# A nanobody against a dinitrogenase cofactor biosynthesis domain

The starting design was a 126-residue nanobody (VHH) that sat across strands and a helix of its target, a dinitrogenase iron-molybdenum cofactor biosynthesis domain-containing protein from Bacteroidales.

Target: MYRIAIASSNGENVDLHFAQAASFLIYEITKDGVDFIDDRPVVLPEKEHVHNEENMDAVIELLNDCVAVFVLKIGMRSSRQLYARGLKSFEVSYPLHHIFRTLVDNLQRGKIKVL

Starting design: QVQLVESGGGLVQAGGSLRLSCAVSGRIFRLSSIGWFRQAPGKEREFVAGIIWPFNKTYVADSAKGRFTISRDNAKNSVYLQMDSLKPEDTALYYCAASRRVTDDDGVKIENYDYWGQGTQVTVSS

Predicted complex (target, then binder):
């Protein structure tokens, strides 16, 4: 099993840019299905106007139990910084249920990789 | 912390109506399935109706089809069970529940529900 983070405003679609996500939805993927774990707000030293690219250390700490983050868009610099810290980023526009189906199927077929 | 609080139960004559409400705290309301279950004395808890993730499709148990309607109000984080044409057999403790499991198959399975309210009593007299 493993955990992923999703940038979603509604819990149905990946619809937020990494820079604009005020929180991340955390899910645990198992061979038996997907469990919702938490909705984790990005806690900023200064209020509300700070983009995630400017708070990369805070985001990495927030997602330290995750192996991947799914966003609508992410800049190449931010993607590389996440990867250097063991967090793969994926740009997708799929509904969450499609992502979950794919990830569970991969685990059931013995694939260790997220995608 | 997730809390579910039921209200709207009571005593009603057969053929009458009640509307149950479930207020759901936190963000789980938007992110999971919400269901109504009931337990009559001496019986197991059973599914009544639910709004099932991911498409918020409504399901109603066969015993309640045509009589009960489930709806949601996203602004109030609330789910409602409108119960019409009530029968003595509908007498039970009614529970609101939320699922942590986000599956696309069957939100009617009680084992997938992790968060429960305390219940509200519905009593239907002859």

All structures and binding effects described here were computed, and none was measured experimentally. Numbering is sequential along each chain and follows no antibody scheme.

In the binder's CDR1 loop, R27 formed a salt bridge with target D39, while I28 and L31 lay against target F36. CDR2 set W53, P54 and F55 around target H97 in the helix. In CDR3, R100 and V102 made backbone hydrogen bonds with target F36 and V34, and R101 paired with target D35.

## The strand beside CDR3

The first design changed R to H at position 101, and the modelled interaction became far weaker. Arginine had made a salt bridge with target D35 and a hydrogen bond to the backbone of target D32. Histidine, shorter and mostly neutral, probably could not do the same, although this design could not be placed reliably. The starting design remained the running best.

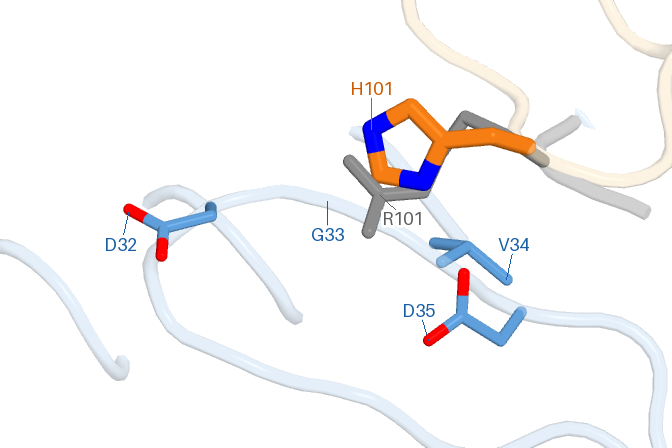
R to H at position 101 near target D32 to D35, with the old side chain gray, the new one orange and target residues blue. Here and below, any dashes link polar atoms that lie close in one sampled model; the text goes by what most predictions agree on, which may be fewer bonds.

## The helix face and its surroundings

Replacing I with L at position 28 and W with F at position 53 left predicted binding about level. Leucine still met target F36. Tryptophan had covered target L96, H97 and F100 and hydrogen-bonded to the G11 backbone, whereas phenylalanine only grazed G11. Those contacts apparently added little overall. Neither replacement was kept.

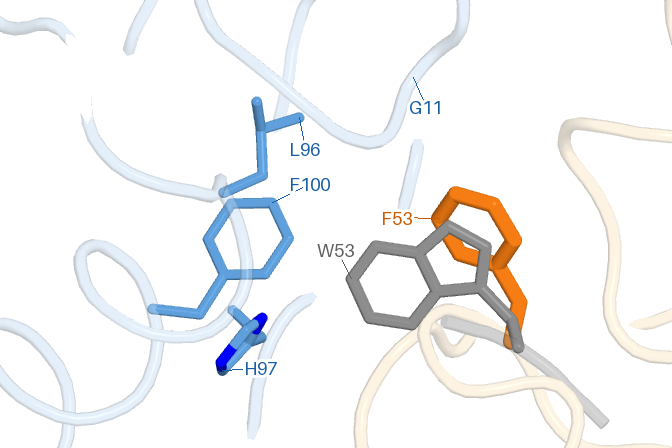
W to F at position 53, with target G11, L96, H97 and F100.

The next design changed W to A at position 53 and P to A at position 54, and was favored by the calculation. A53 had no lasting contact, and position 54 left target H97 to skim the N10 to E12 loop. The nanobody shifted, bringing its F55 against target L96. A smaller, more flexible CDR2 may have allowed better seating. This became the running best.

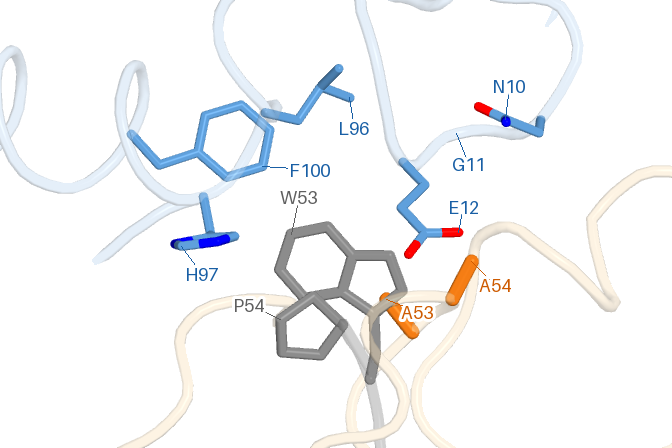
W to A at position 53 and P to A at position 54, with target N10 to E12, L96, H97 and F100.

Together, L to G at position 31, R to K at position 100 and N to E at position 112 were predicted to boost binding, and all were carried forward. Glycine gave up leucine's packing against target L25 and F36, lysine retained the backbone bond to F36, and position 112 remained without a stable partner. Meanwhile, binder R30 gained hydrogen bonds to target S23 and the S8 backbone, and binder R27 paired with target D38. Removing leucine may have made room for R30, but this design could not separate the effects.

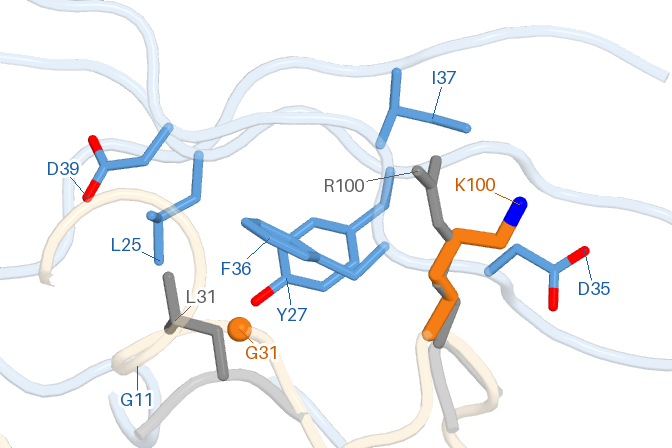
L to G at position 31 and R to K at position 100, near target L25, Y27 and F36.

Changing A to P at position 54 and K to R at position 100 made little predicted difference, so the running best stood. By then A54 rested against target L96 and F100; proline, also compact and nonpolar, met H97 and F100. Arginine preserved the backbone bond to target F36.

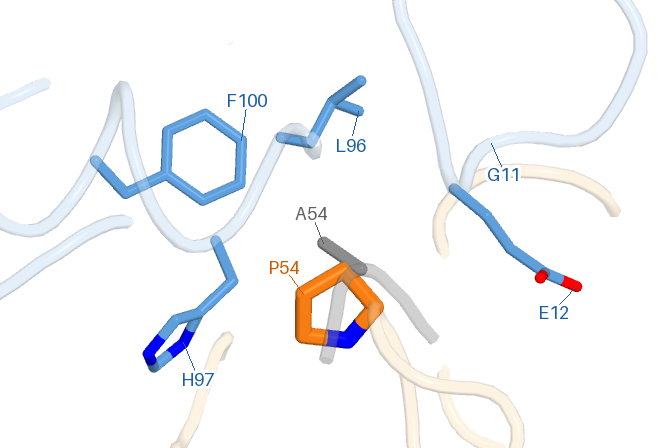
A to P at position 54, near target L96, H97 and F100.

A design with A to N at position 54 and F to L at position 55 was expected to hurt binding and was dropped. Leucine still contacted target H97, but asparagine only brushed target L96 and F100, and the salt bridge from framework R72 to target E12 disappeared. A polar amide may have suited this hydrophobic patch poorly, though it was not tested alone.

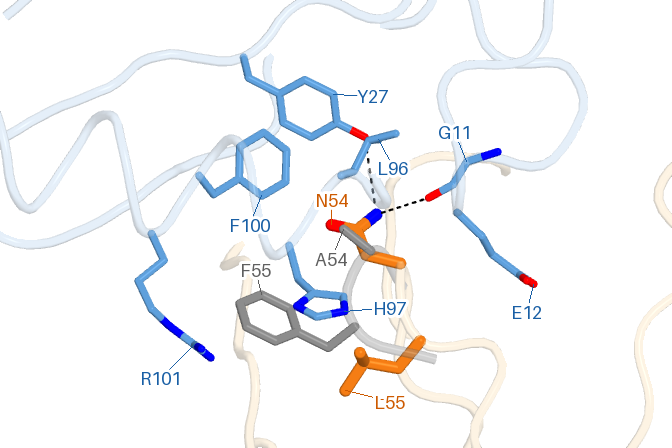
A to N at position 54 and F to L at position 55, near target L96, H97 and F100.

## The strands beneath CDR1

With I to L at position 28, K to R at position 100 and I to A at position 110, the modelled interaction hardly changed. Positions 28 and 100 held their contacts with target F36, and position 110 had no stable contact either way. The link from binder R72 to target E12 vanished here too, suggesting it was dispensable. The running best was retained.

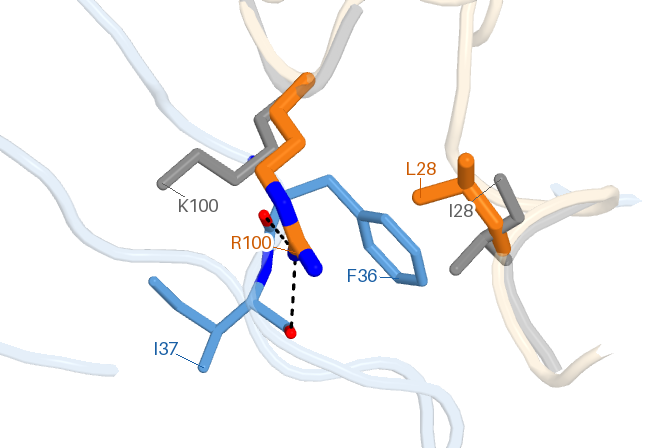
I to L at position 28 and K to R at position 100, with target F36 and I37.

R to M at position 27 was predicted to diminish binding sharply. Arginine had formed a salt bridge with target D38 and a hydrogen bond to the D39 backbone, while methionine found no lasting partner. This acidic stretch probably called for a positive, hydrogen-bonding side chain, and R27 stayed.

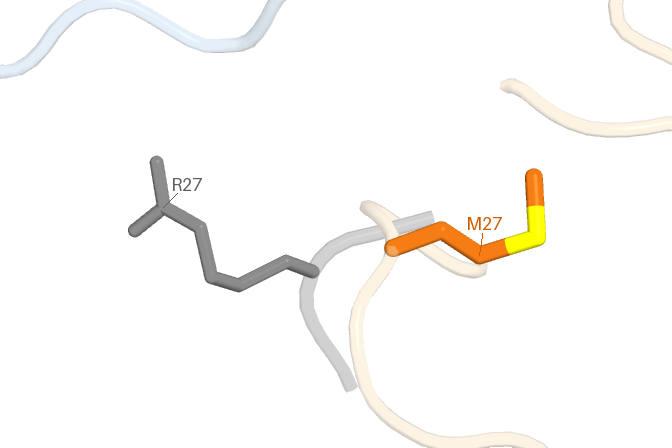
R to M at position 27, with the old binder superimposed on the new pose.

After S to A at position 32, the modelled interaction grew stronger, giving a new running best. Both residues only grazed target F36, so local contacts did not explain the gain. It may have come from small adjustments elsewhere: binder F55 reached target F100, binder K100 bonded to the target I37 backbone, and binder R27 traded its salt bridge with target D38 for packing against D39.

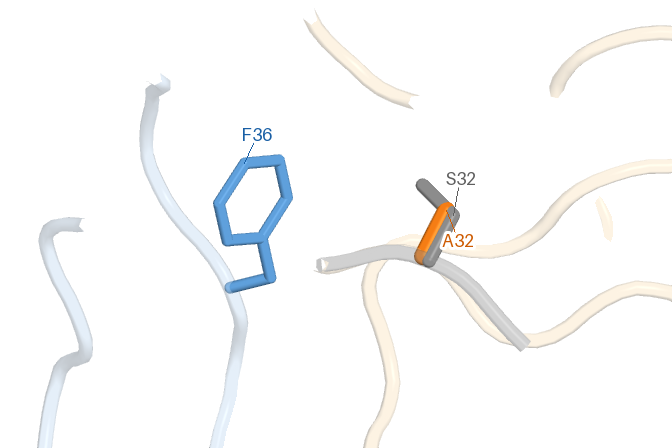
S to A at position 32, beside target F36.

The combination of I to D at position 28, G to A at position 31 and A to N at position 32 was strongly disfavored by the calculation and discarded. No trustworthy pose emerged. The old residues had all lain near target F36, whose aromatic ring would plausibly be a poor neighbor for charged or polar groups.

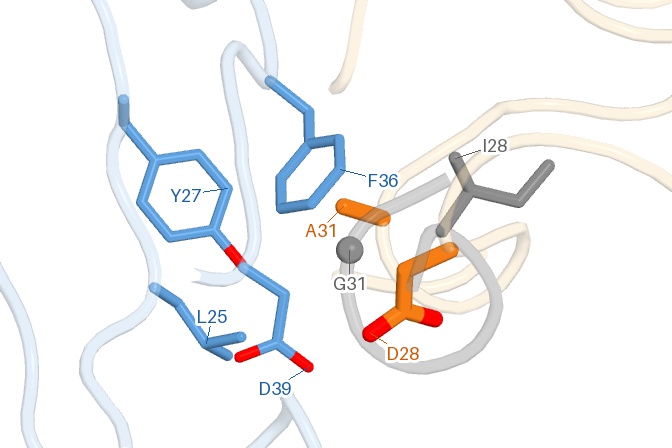
I to D at position 28 and G to A at position 31, with target L25, Y27, F36 and D39.

## The strand pairing and neighboring loops

On its own, K to R at position 100 was essentially neutral in the calculation and was not adopted. Both residues hydrogen-bonded to the backbone of target F36 and I37, consistent with either long, positive side chain fitting there.

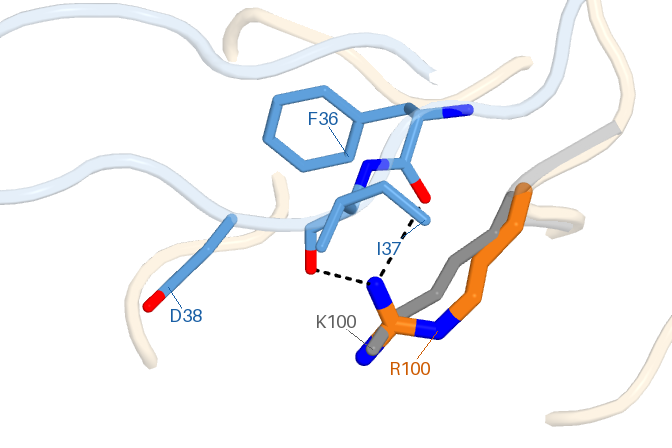
K to R at position 100, with target F36, I37 and D38.

Changing A to V at position 54, R to V at position 101 and V to A at position 102 made the modelled interaction much weaker, and none was kept. V54 contacted target V34 and F100 but lacked alanine's backbone bond to H97. V101 lost arginine's links to target D32 and D35. A102 retained the backbone bond to target V34 but no longer packed against V34 or F100. Any of these losses could have contributed.

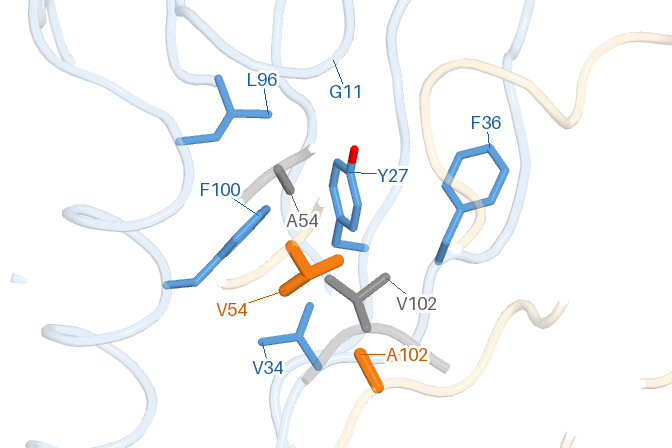
A to V at position 54 and V to A at position 102, near target V34, L96 and F100.

I to L at position 28, tried alone, was expected neither to help nor to hurt. Both isomers offered a hydrophobic surface to target F36, and isoleucine stayed.

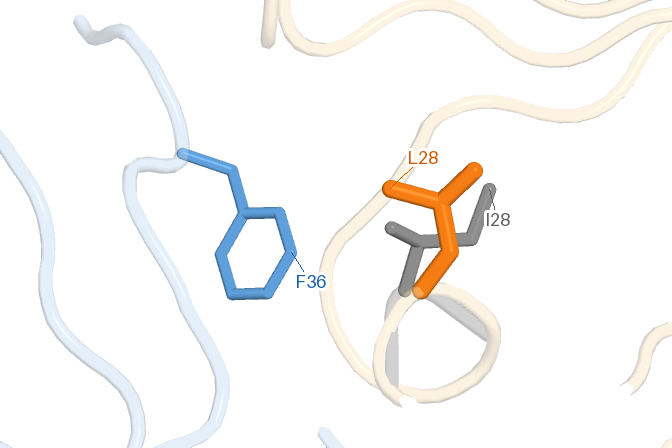
I to L at position 28, beside target F36.

Predicted binding scarcely moved with D to L at position 106. Neither residue engaged the target consistently, which probably explained why so different a side chain mattered so little. The running best was unchanged.

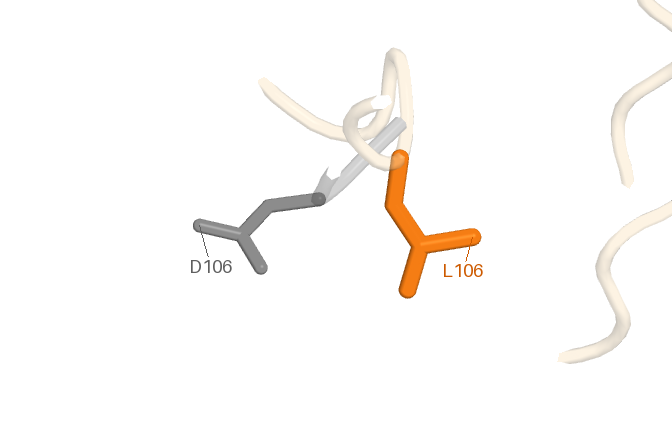
D to L at position 106, with the old binder superimposed on the new pose.

R to S at position 30 with K to D at position 100 was expected to hurt greatly, and the design was set aside. It could not be positioned with confidence. R30 had hydrogen-bonded to target S8 and S23, lain against N10 and L25, and paired with D39, while K100 had bonded to target F36 and I37. Serine lacked arginine's reach and charge, and aspartate may have been repelled by the acidic strand.

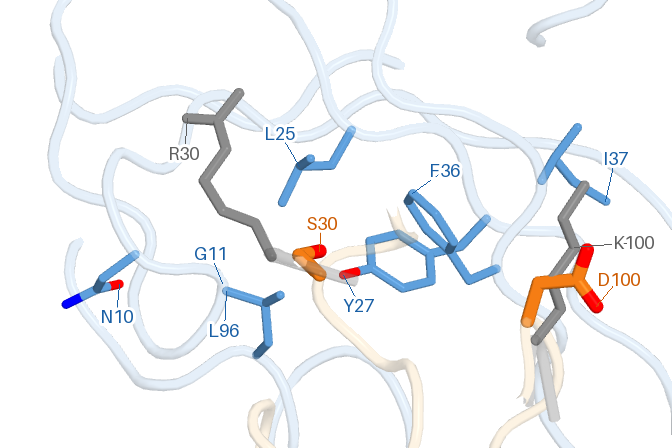
R to S at position 30 and K to D at position 100, overlaid on the earlier pose near target N10, L25, F36 and I37.

Pairing I to L at position 28 with K to R at position 100 left the modelled interaction about as strong, as each had separately. Contacts with target F36 and I37 persisted, and the running best stood.

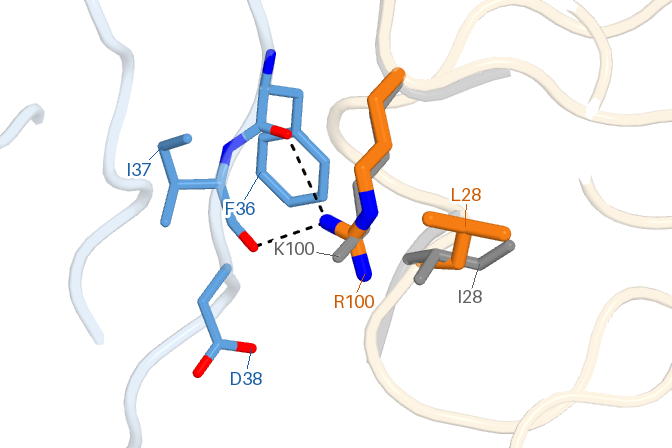
I to L at position 28 and K to R at position 100, with target F36, I37 and D38.

R to K at position 101 had little predicted effect and was not carried forward. Lysine lost the hydrogen bond to target D32 but preserved the salt bridge with D35. Set beside the histidine result, this suggested that a positive charge reaching D35 was what mattered.

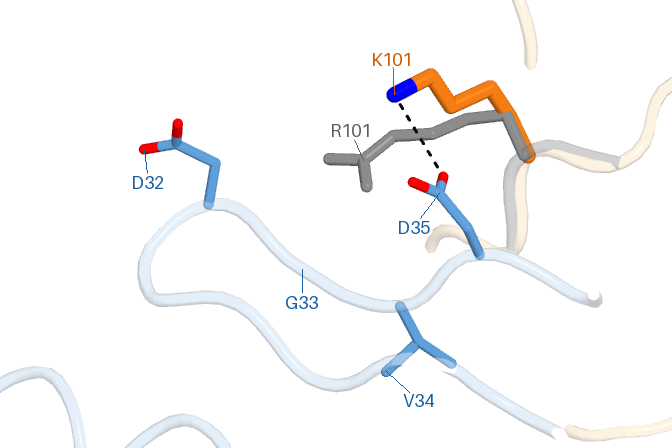
R to K at position 101, with target D32 to D35.

G to N at position 31 was predicted to diminish binding greatly, so glycine stayed. Asparagine settled against target L25 and F36, where glycine had only skimmed Y27 and F36, but binder R30 lost its hydrogen bonds to target S8 and S23. Those bonds had first appeared in the design that removed L31, so a side chain here probably disturbed R30.

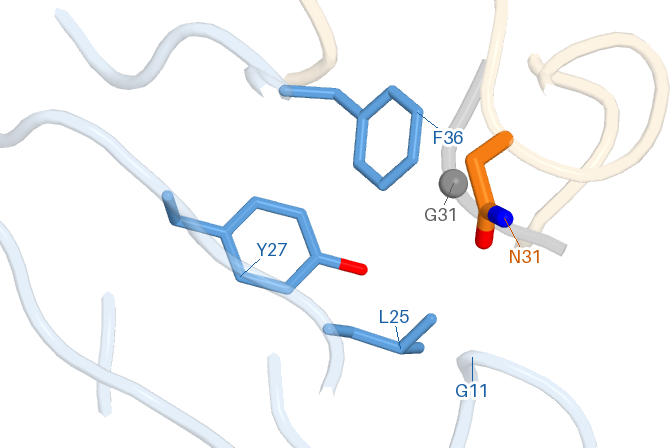
G to N at position 31, with target G11, L25, Y27 and F36.

## The whole interface

The overall best design carried L to G at position 31, S to A at 32, W to A at 53, P to A at 54, R to K at 100 and N to E at 112. Its modelled interaction was far stronger than that of the starting design, and its interface was predicted with confidence.

Best design: QVQLVESGGGLVQAGGSLRLSCAVSGRIFRGASIGWFRQAPGKEREFVAGIIAAFNKTYVADSAKGRFTISRDNAKNSVYLQMDSLKPEDTALYYCAASKRVTDDDGVKIEEYDYWGQGTQVTVSS

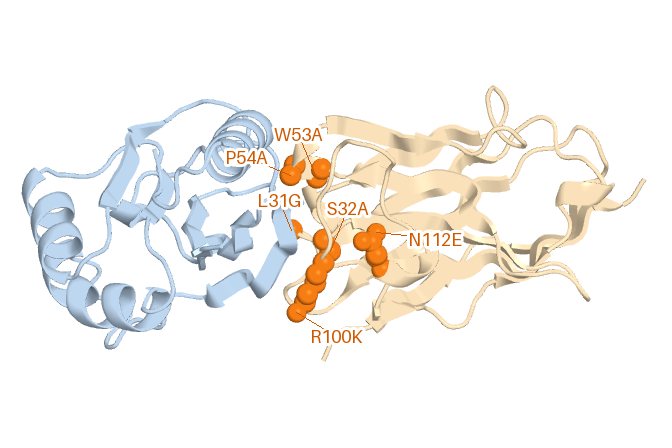
The whole final complex, with the target pale blue, the binder pale orange and side chains that differ from the start as orange spheres.

The predictions favored positive side chains along the target's acidic strand: arginine at binder positions 27 and 30, and arginine or lysine at 100 and 101. Backbone pairing through binder positions 100 and 102 was accompanied by hydrophobic contacts, with isoleucine or leucine at 28 against target F36 and valine at 102 against target V34 and F100.

At the helix, they favored a trimmed CDR2, with alanine at 53, alanine or proline at 54, and F55 against target H97. Binder D104 also paired with the target's own R101, and framework R72 and N74 reached the target's S9 to E12 loop, though these positions were never varied. In CDR1, glycine at 31 and alanine at 32 were preferred.

The calculations argued most clearly against removing the positive charge at binder position 27 or 101 and against placing asparagine at 31, next to R30. Combined replacements also cautioned against polar residues at 28 or 54, an acid at 100, and shorter side chains at 30 or 102.